# Substitutions in a minibinder against a Pseudomonas DUF7716 domain-containing protein

Target sequence: MIRYKNFGSLLAEVDNLDKFGTLFACKSGWAEDPSNTEILLLLGDDELENLDESGNPVLANKYGASYFFDVEIFQSVIDLQRKNNSKSNVNDYIHAINYYLENDDFYEVT

Starting binder sequence: SEEERLERAVAETVAALREALAEIRRVRRISTSPMFNIFLDLSADFVQELISLLEDPETSAERNRRVIRAARAAIARIYRRIARWRAEQ

Structure prediction before any mutation:
Amino acid sequence: MIRYKNFGSLLAEVDNLDKFGTLFACKSGWAEDPSNTEILLLLGDDELENLDESGNPVLANKYGASYFFDVEIFQSVIDLQRKNNSKSNVNDYIHAINYYLENDDFYEVT
Amino acid sequence: SEEERLERAVAETVAALREALAEIRRVRRISTSPMFNIFLDLSADFVQELISLLEDPETSAERNRRVIRAARAAIARIYRRIARWRAEQ
């Protein structure tokens, strides 16, 4: 498991994330203060298939985190936002992520 | 045996990935949605990569289990998004 202390730390490593990993975060923390929310990257069967009765990884539960993104989709959202606006700041990326989470669709910058 | 179960899972996953790729291509030919078309194009690229990894003779059981897990998640996501698009037509 890899712990990113905040969104900016995760974003800095976005191109180096294991595309077969899954990201986990505290839902209320993300809703209230996304830029400072800790994000967990879980890798492999020992972390991702060790589930509680609700189907959530036991390791994610330890930190109060629930499913956030598959890494492959997260990288796609960030890459598209970067291509649509090369001057994107952290809040622009957060907006694109929240749009995807709410709409199951990519955000088009117009 | 565990080895036989994994071989079966690999074969089933490759077949499912090929079916998903065919569905992506079929939908791609008729969709006029720019953002959905980007999703379909990225999904097709990822599915093709997963097939290549599972068909690589130099793979390992551990790597195959990780790729199968990622493939199942991607397939579910792809069909869910296509189903939503169809309902909106």

All structures and changes in binding are a model's predictions for each variant, not measurements.

## 1. R69S

R69S, in binder helix 3, was predicted to weaken binding greatly relative to the starting design, the initial reference. The arginine had formed a salt bridge with target E49, hydrogen-bonded to target T22 and lain against target L48. The variant could not be placed reliably, probably because serine is too short to replace these interactions.

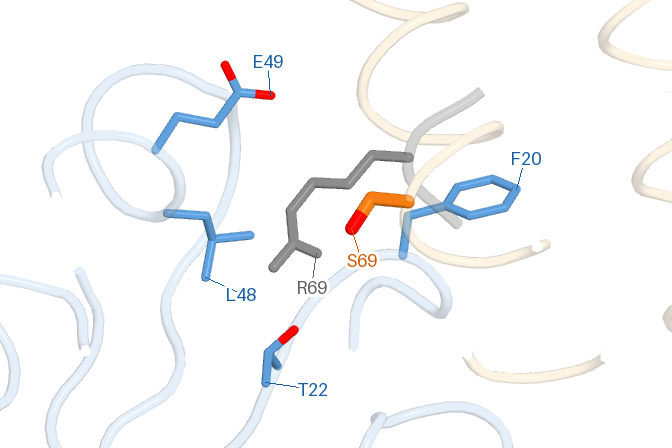
R69S near target T22, L48 and E49, with the old side chain in gray, the new one in orange and target residues in blue. Each close-up shows one of several predicted models, with close polar atoms joined by dashes; the description keeps to bonds found in a majority of the models.

## 2. F46H and R77F

Together, F46H and R77F were strongly disfavored by the calculation. F46 in helix 2 had contacted target K19, F20 and E72, while R77 in helix 3 had paired with target D70 and E72 and touched target I73. With one position more polar and the other uncharged, no dependable complex emerged, and the two effects could not be separated.

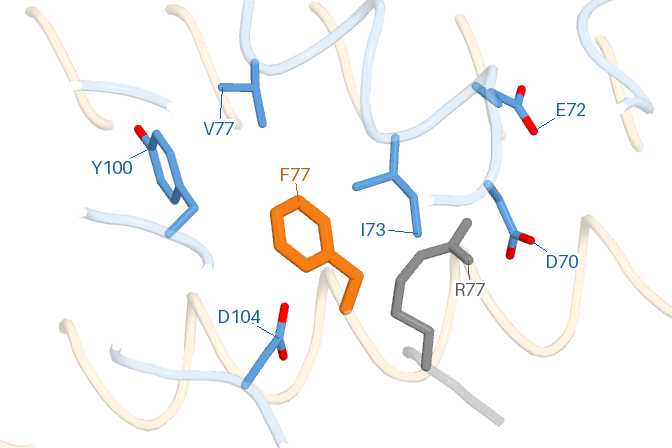
R77F with target D70, E72 and I73.

## 3. I38V and R81D

Predicted affinity decreased sharply with I38V and R81D. I38 in helix 2 had rested on target L80 and F106. R81 in helix 3 had hydrogen-bonded to the backbone of target D104 and formed a salt bridge with target D105. The variant's placement was uncertain. Aspartate might be repelled by this acidic loop, although neither substitution was tested alone.

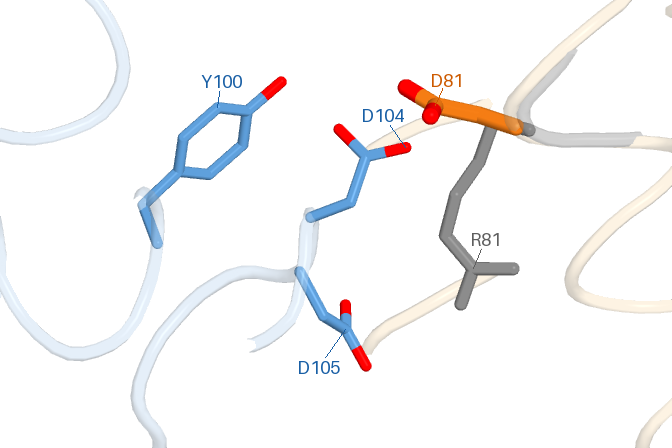
R81D overlaid on the reference pose, with target Y100, D104 and D105.

## 4. F46I

F46I alone made the design much less likely to bind, by the model. No well-defined binding mode remained, which suggests that a branched aliphatic side chain could not replace the flat ring lying against target K19, F20 and E72.

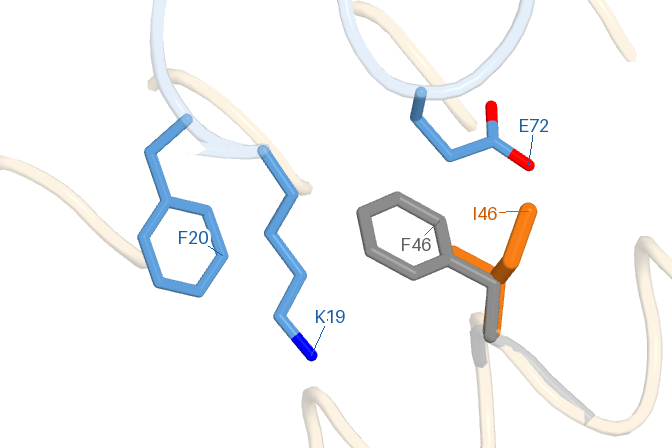
F46I overlaid on the reference pose, with target K19, F20 and E72.

## 5. R69L

The calculation strongly disfavored R69L, and the binder's position was unresolved. Leucine could in principle preserve nonpolar contact with target L48, but not the polar bonds to target T22 and E49. Taken with R69S, this pointed to a need for arginine's reach and charge.

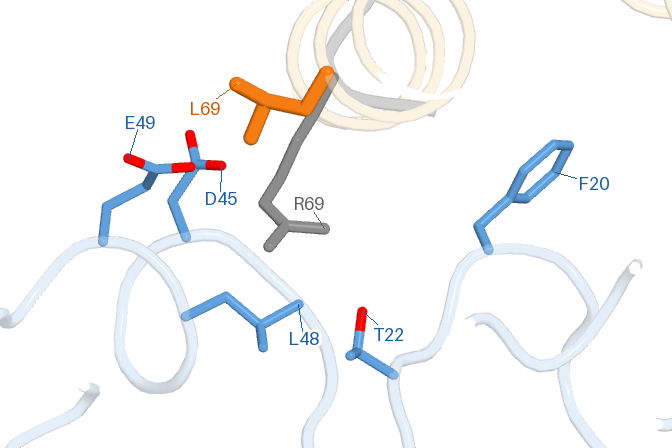
R69L superimposed on the reference pose, with target T22, D45, L48 and E49.

## 6. A73L

A large decrease in predicted affinity followed A73L in helix 3. The alanine had only grazed target D70, and the variant gave no trustworthy complex. A larger hydrophobic group may have crowded that aspartate, a partner of binder R77.

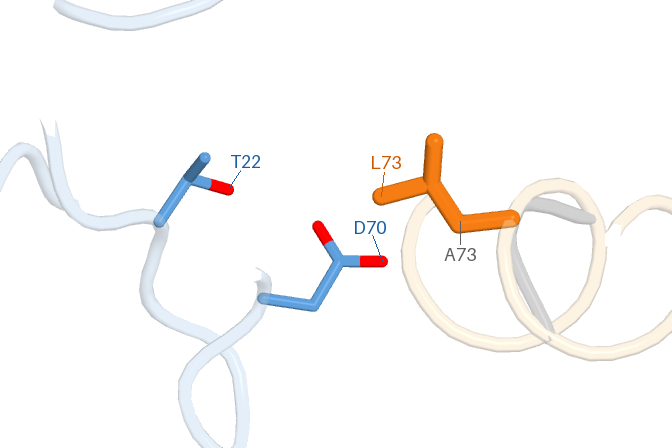
A73L superimposed on the reference pose, with target T22 and D70.

## 7. R77E

R77E was predicted to weaken binding severely. The model found no convincing arrangement, plausibly because reversing the charge turned attraction to target D70 and E72 into repulsion. The starting design remained the reference.

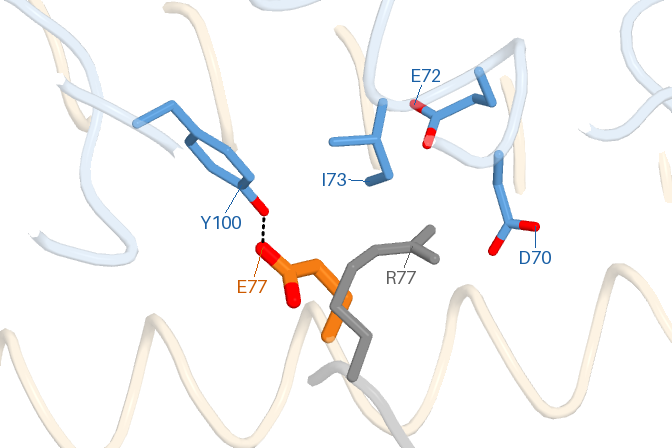
R77E beside target D70, E72 and I73.

## 8. R66I

Predicted affinity increased with R66I in helix 3, and this variant became the reference. The arginine's salt bridge with target D18 gave way to isoleucine contacts with target F20, L43 and G44. Binder R63 took over the pairing with D18 and also met F20, while binder R84 gained contact with target D104. The benefit probably came from adding nonpolar packing while D18 kept a partner.

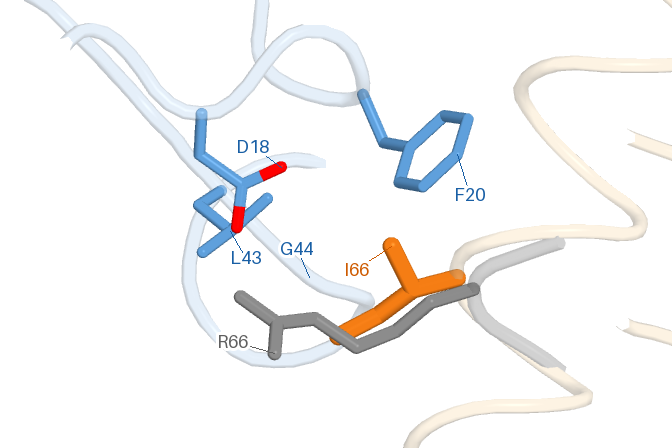
R66I with target D18, F20, L43 and G44.

## 9. R63E

With R63E in helix 3, the design was far less likely to bind, by the model. R63 had engaged target D18 and F20, and the variant had no reliable placement. Glutamate would be expected to repel D18, whose other former partner, binder R66, was already gone.

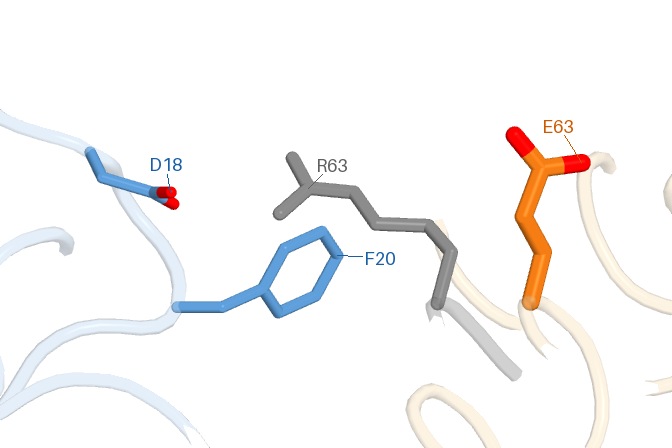
R63E beside target D18 and F20.

## 10. L50M

L50M in helix 2 was strongly favored by the calculation and joined R66I in the reference. Both side chains lay against target F20. Elsewhere, binder R69 and R84 gained salt bridges with target D45 and D104, respectively, and binder I66 lost contact with target G44. Flexible methionine may have fitted the ring better and let the helices settle, although its own contacts did not explain so large a gain.

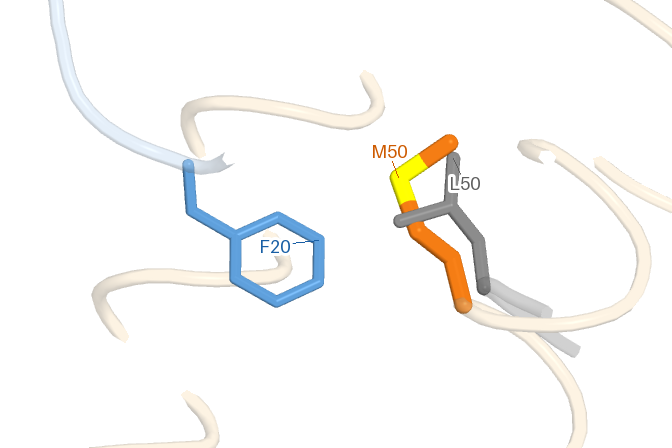
L50M beside target F20.

## 11. R81N

R81N lowered predicted affinity and was not retained. Arginine had held the backbone of target D104 and the carboxylate of target D105, whereas asparagine only brushed D104. The shorter, neutral side chain apparently could not span the gap to this loop.

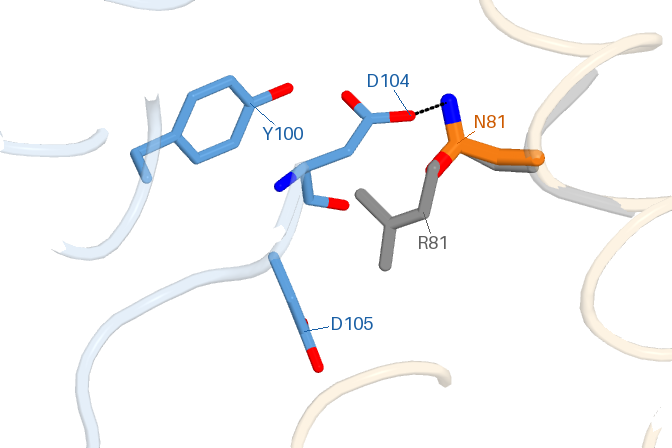
R81N with target Y100, D104 and D105.

## 12. L53Y

Predicted affinity was essentially unchanged by L53Y in helix 2, so the reference kept leucine. Tyrosine contacted target F20 as leucine had, suggesting that either offered adequate nonpolar surface.

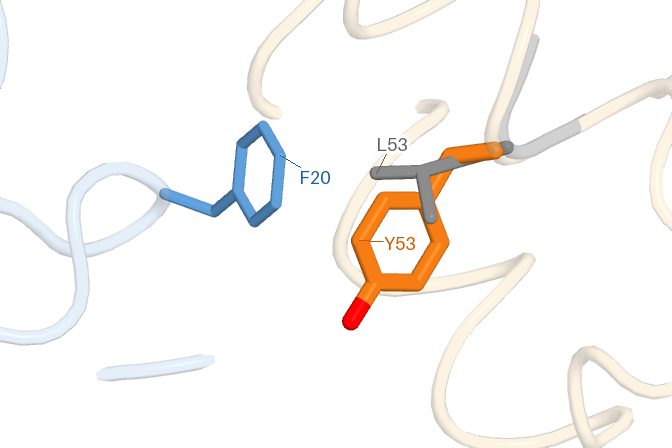
L53Y beside target F20.

## 13. I38Y and E49V

Combining I38Y and E49V in helix 2 was predicted to weaken binding greatly. Binder I38 had touched target L80, and binder E49 had formed a salt bridge with target K19. The new complex was poorly defined. Tyrosine's bulk, the lost charge pair or both could have been responsible.

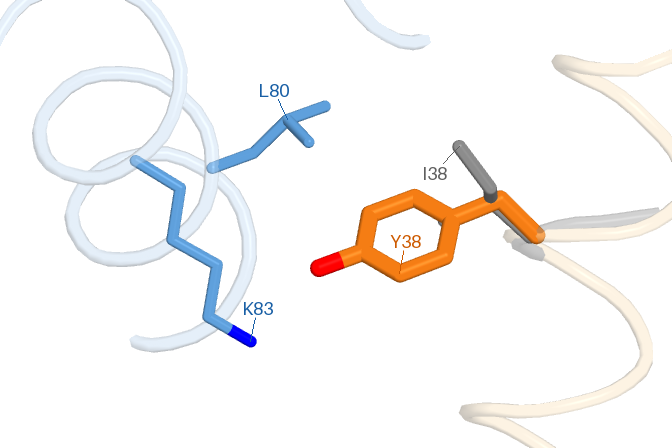
I38Y overlaid on the reference pose, with target L80 and K83.

## 14. R81P

R81P was heavily disfavored by the calculation. Proline kept none of the arginine's stable contacts with target D104 and D105. Binder R84 also lost its hydrogen bond to the target N103 backbone and its packing against D104, and binder M35 parted from target F106. Proline may have distorted helix 3, which would explain a greater cost than that of R81N.

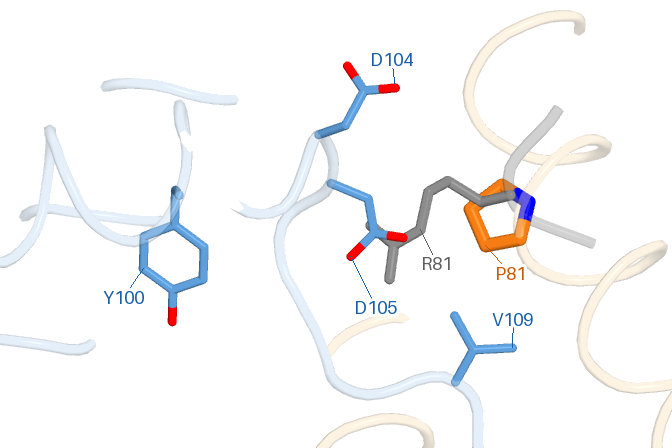
R81P near target Y100, D104 and D105.

## 15. I38V and S43Q

I38V and S43Q, both in helix 2, were together predicted to strengthen binding, and both entered the reference. Valine preserved the contact with target L80. Glutamine formed a hydrogen bond to target E72, where serine had made no lasting contact. That added reach is a plausible explanation, but neither substitution was examined alone.

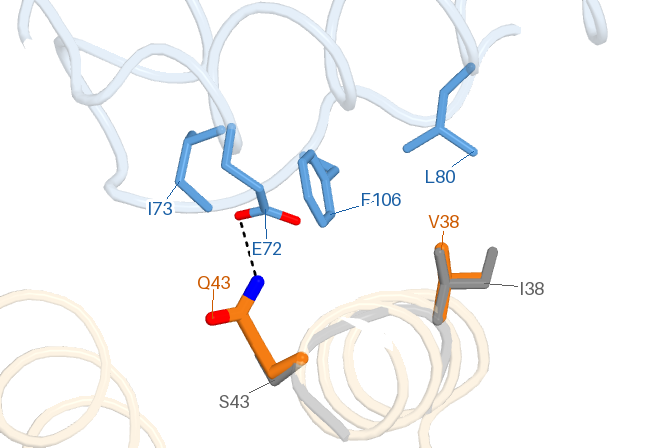
I38V and S43Q with target E72, I73, L80 and F106.

## 16. F46K and R77H

Predicted affinity fell steeply with F46K and R77H. Lysine touched target E72 but lost the ring's contacts with target K19 and F20. Histidine stayed against target I73 without the salt bridges to target D70 and E72. Binder Q43 lost its hydrogen bond, binder R69 switched from target D45 to target E49, and binder M35 gained contact with target L80. Either substitution could have driven the decline.

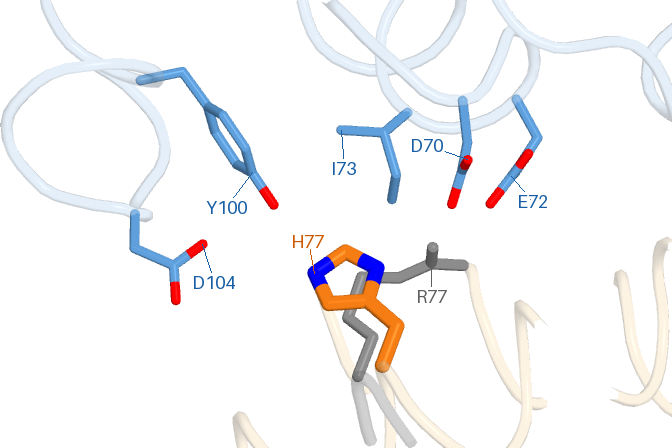
R77H near target D70, E72 and I73.

## 17. R80K

The calculation neither favored nor disfavored R80K in helix 3, and the reference was unchanged. The salt bridge with target D104 dwindled to a marginal contact, and binder R81 lost its packing against target D104 and D105. The bridge thus seemed dispensable, perhaps because neighboring arginines still engaged the loop.

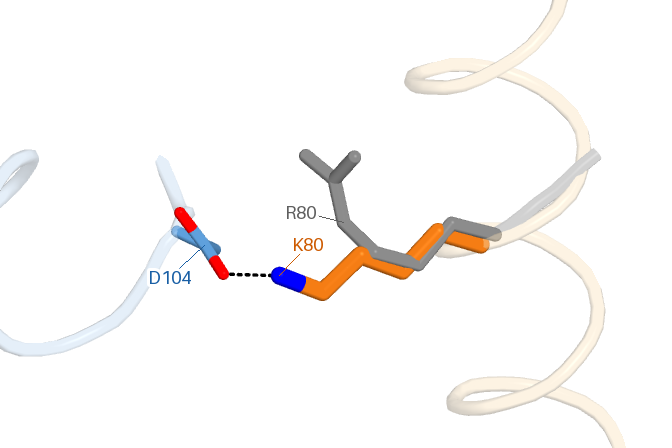
R80K beside target D104.

## 18. A70L

By the model, A70L in helix 3 made binding much less likely. Leucine kept alanine's contact with target F20 and reached target D70, but the binder shifted. Binder L42 left target F106, and binder I66 exchanged target F20 and L43 for G44. New contacts of binder M35 and E62 with target L80 and D45, respectively, did not compensate. The added bulk probably pushed the binder out of a close fit.

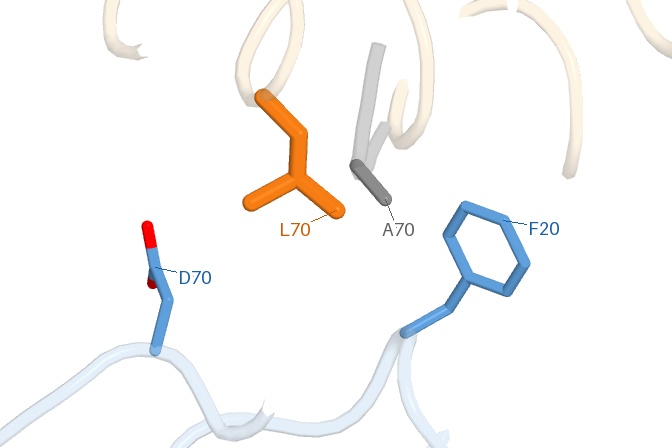
A70L with target F20 and D70.

## Final design and target preferences

The best design was variant 15, carrying I38V, S43Q, L50M and R66I. Its predicted affinity was far above that of the starting design, and its interface was modelled with confidence.

Final binder sequence: SEEERLERAVAETVAALREALAEIRRVRRISTSPMFNVFLDLQADFVQEMISLLEDPETSAERNRIVIRAARAAIARIYRRIARWRAEQ

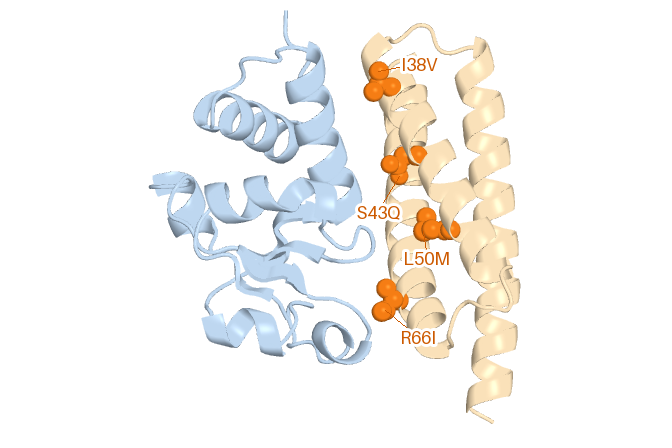
The final complex, with the target in pale blue, the binder in pale orange and side chains that differ from the start as orange spheres.

The predictions favored a nonpolar cluster around target F20, formed by binder F46, M50, L53, I66, V67 and A70. Phenylalanine was preferred at 46, methionine at 50 and isoleucine at 66, while 53 also accepted tyrosine. Binder V38, F39 and L42 covered a second hydrophobic patch at target L80 and F106.

The target's acidic residues were best matched by long, positive binder side chains: R63 for target D18, R69 for target D45 or E49, R77 for target D70 and E72, and R81 and R84 for the target loop at D104 and D105. Binder E49 complemented target K19, and binder Q43, favored together with V38, added a hydrogen bond to target E72.

The predictions argued against acidic residues at binder positions 63 and 77, shorter neutral residues at 69 and 81, especially proline at 81, and bulky replacements for the alanines at 70 and 73.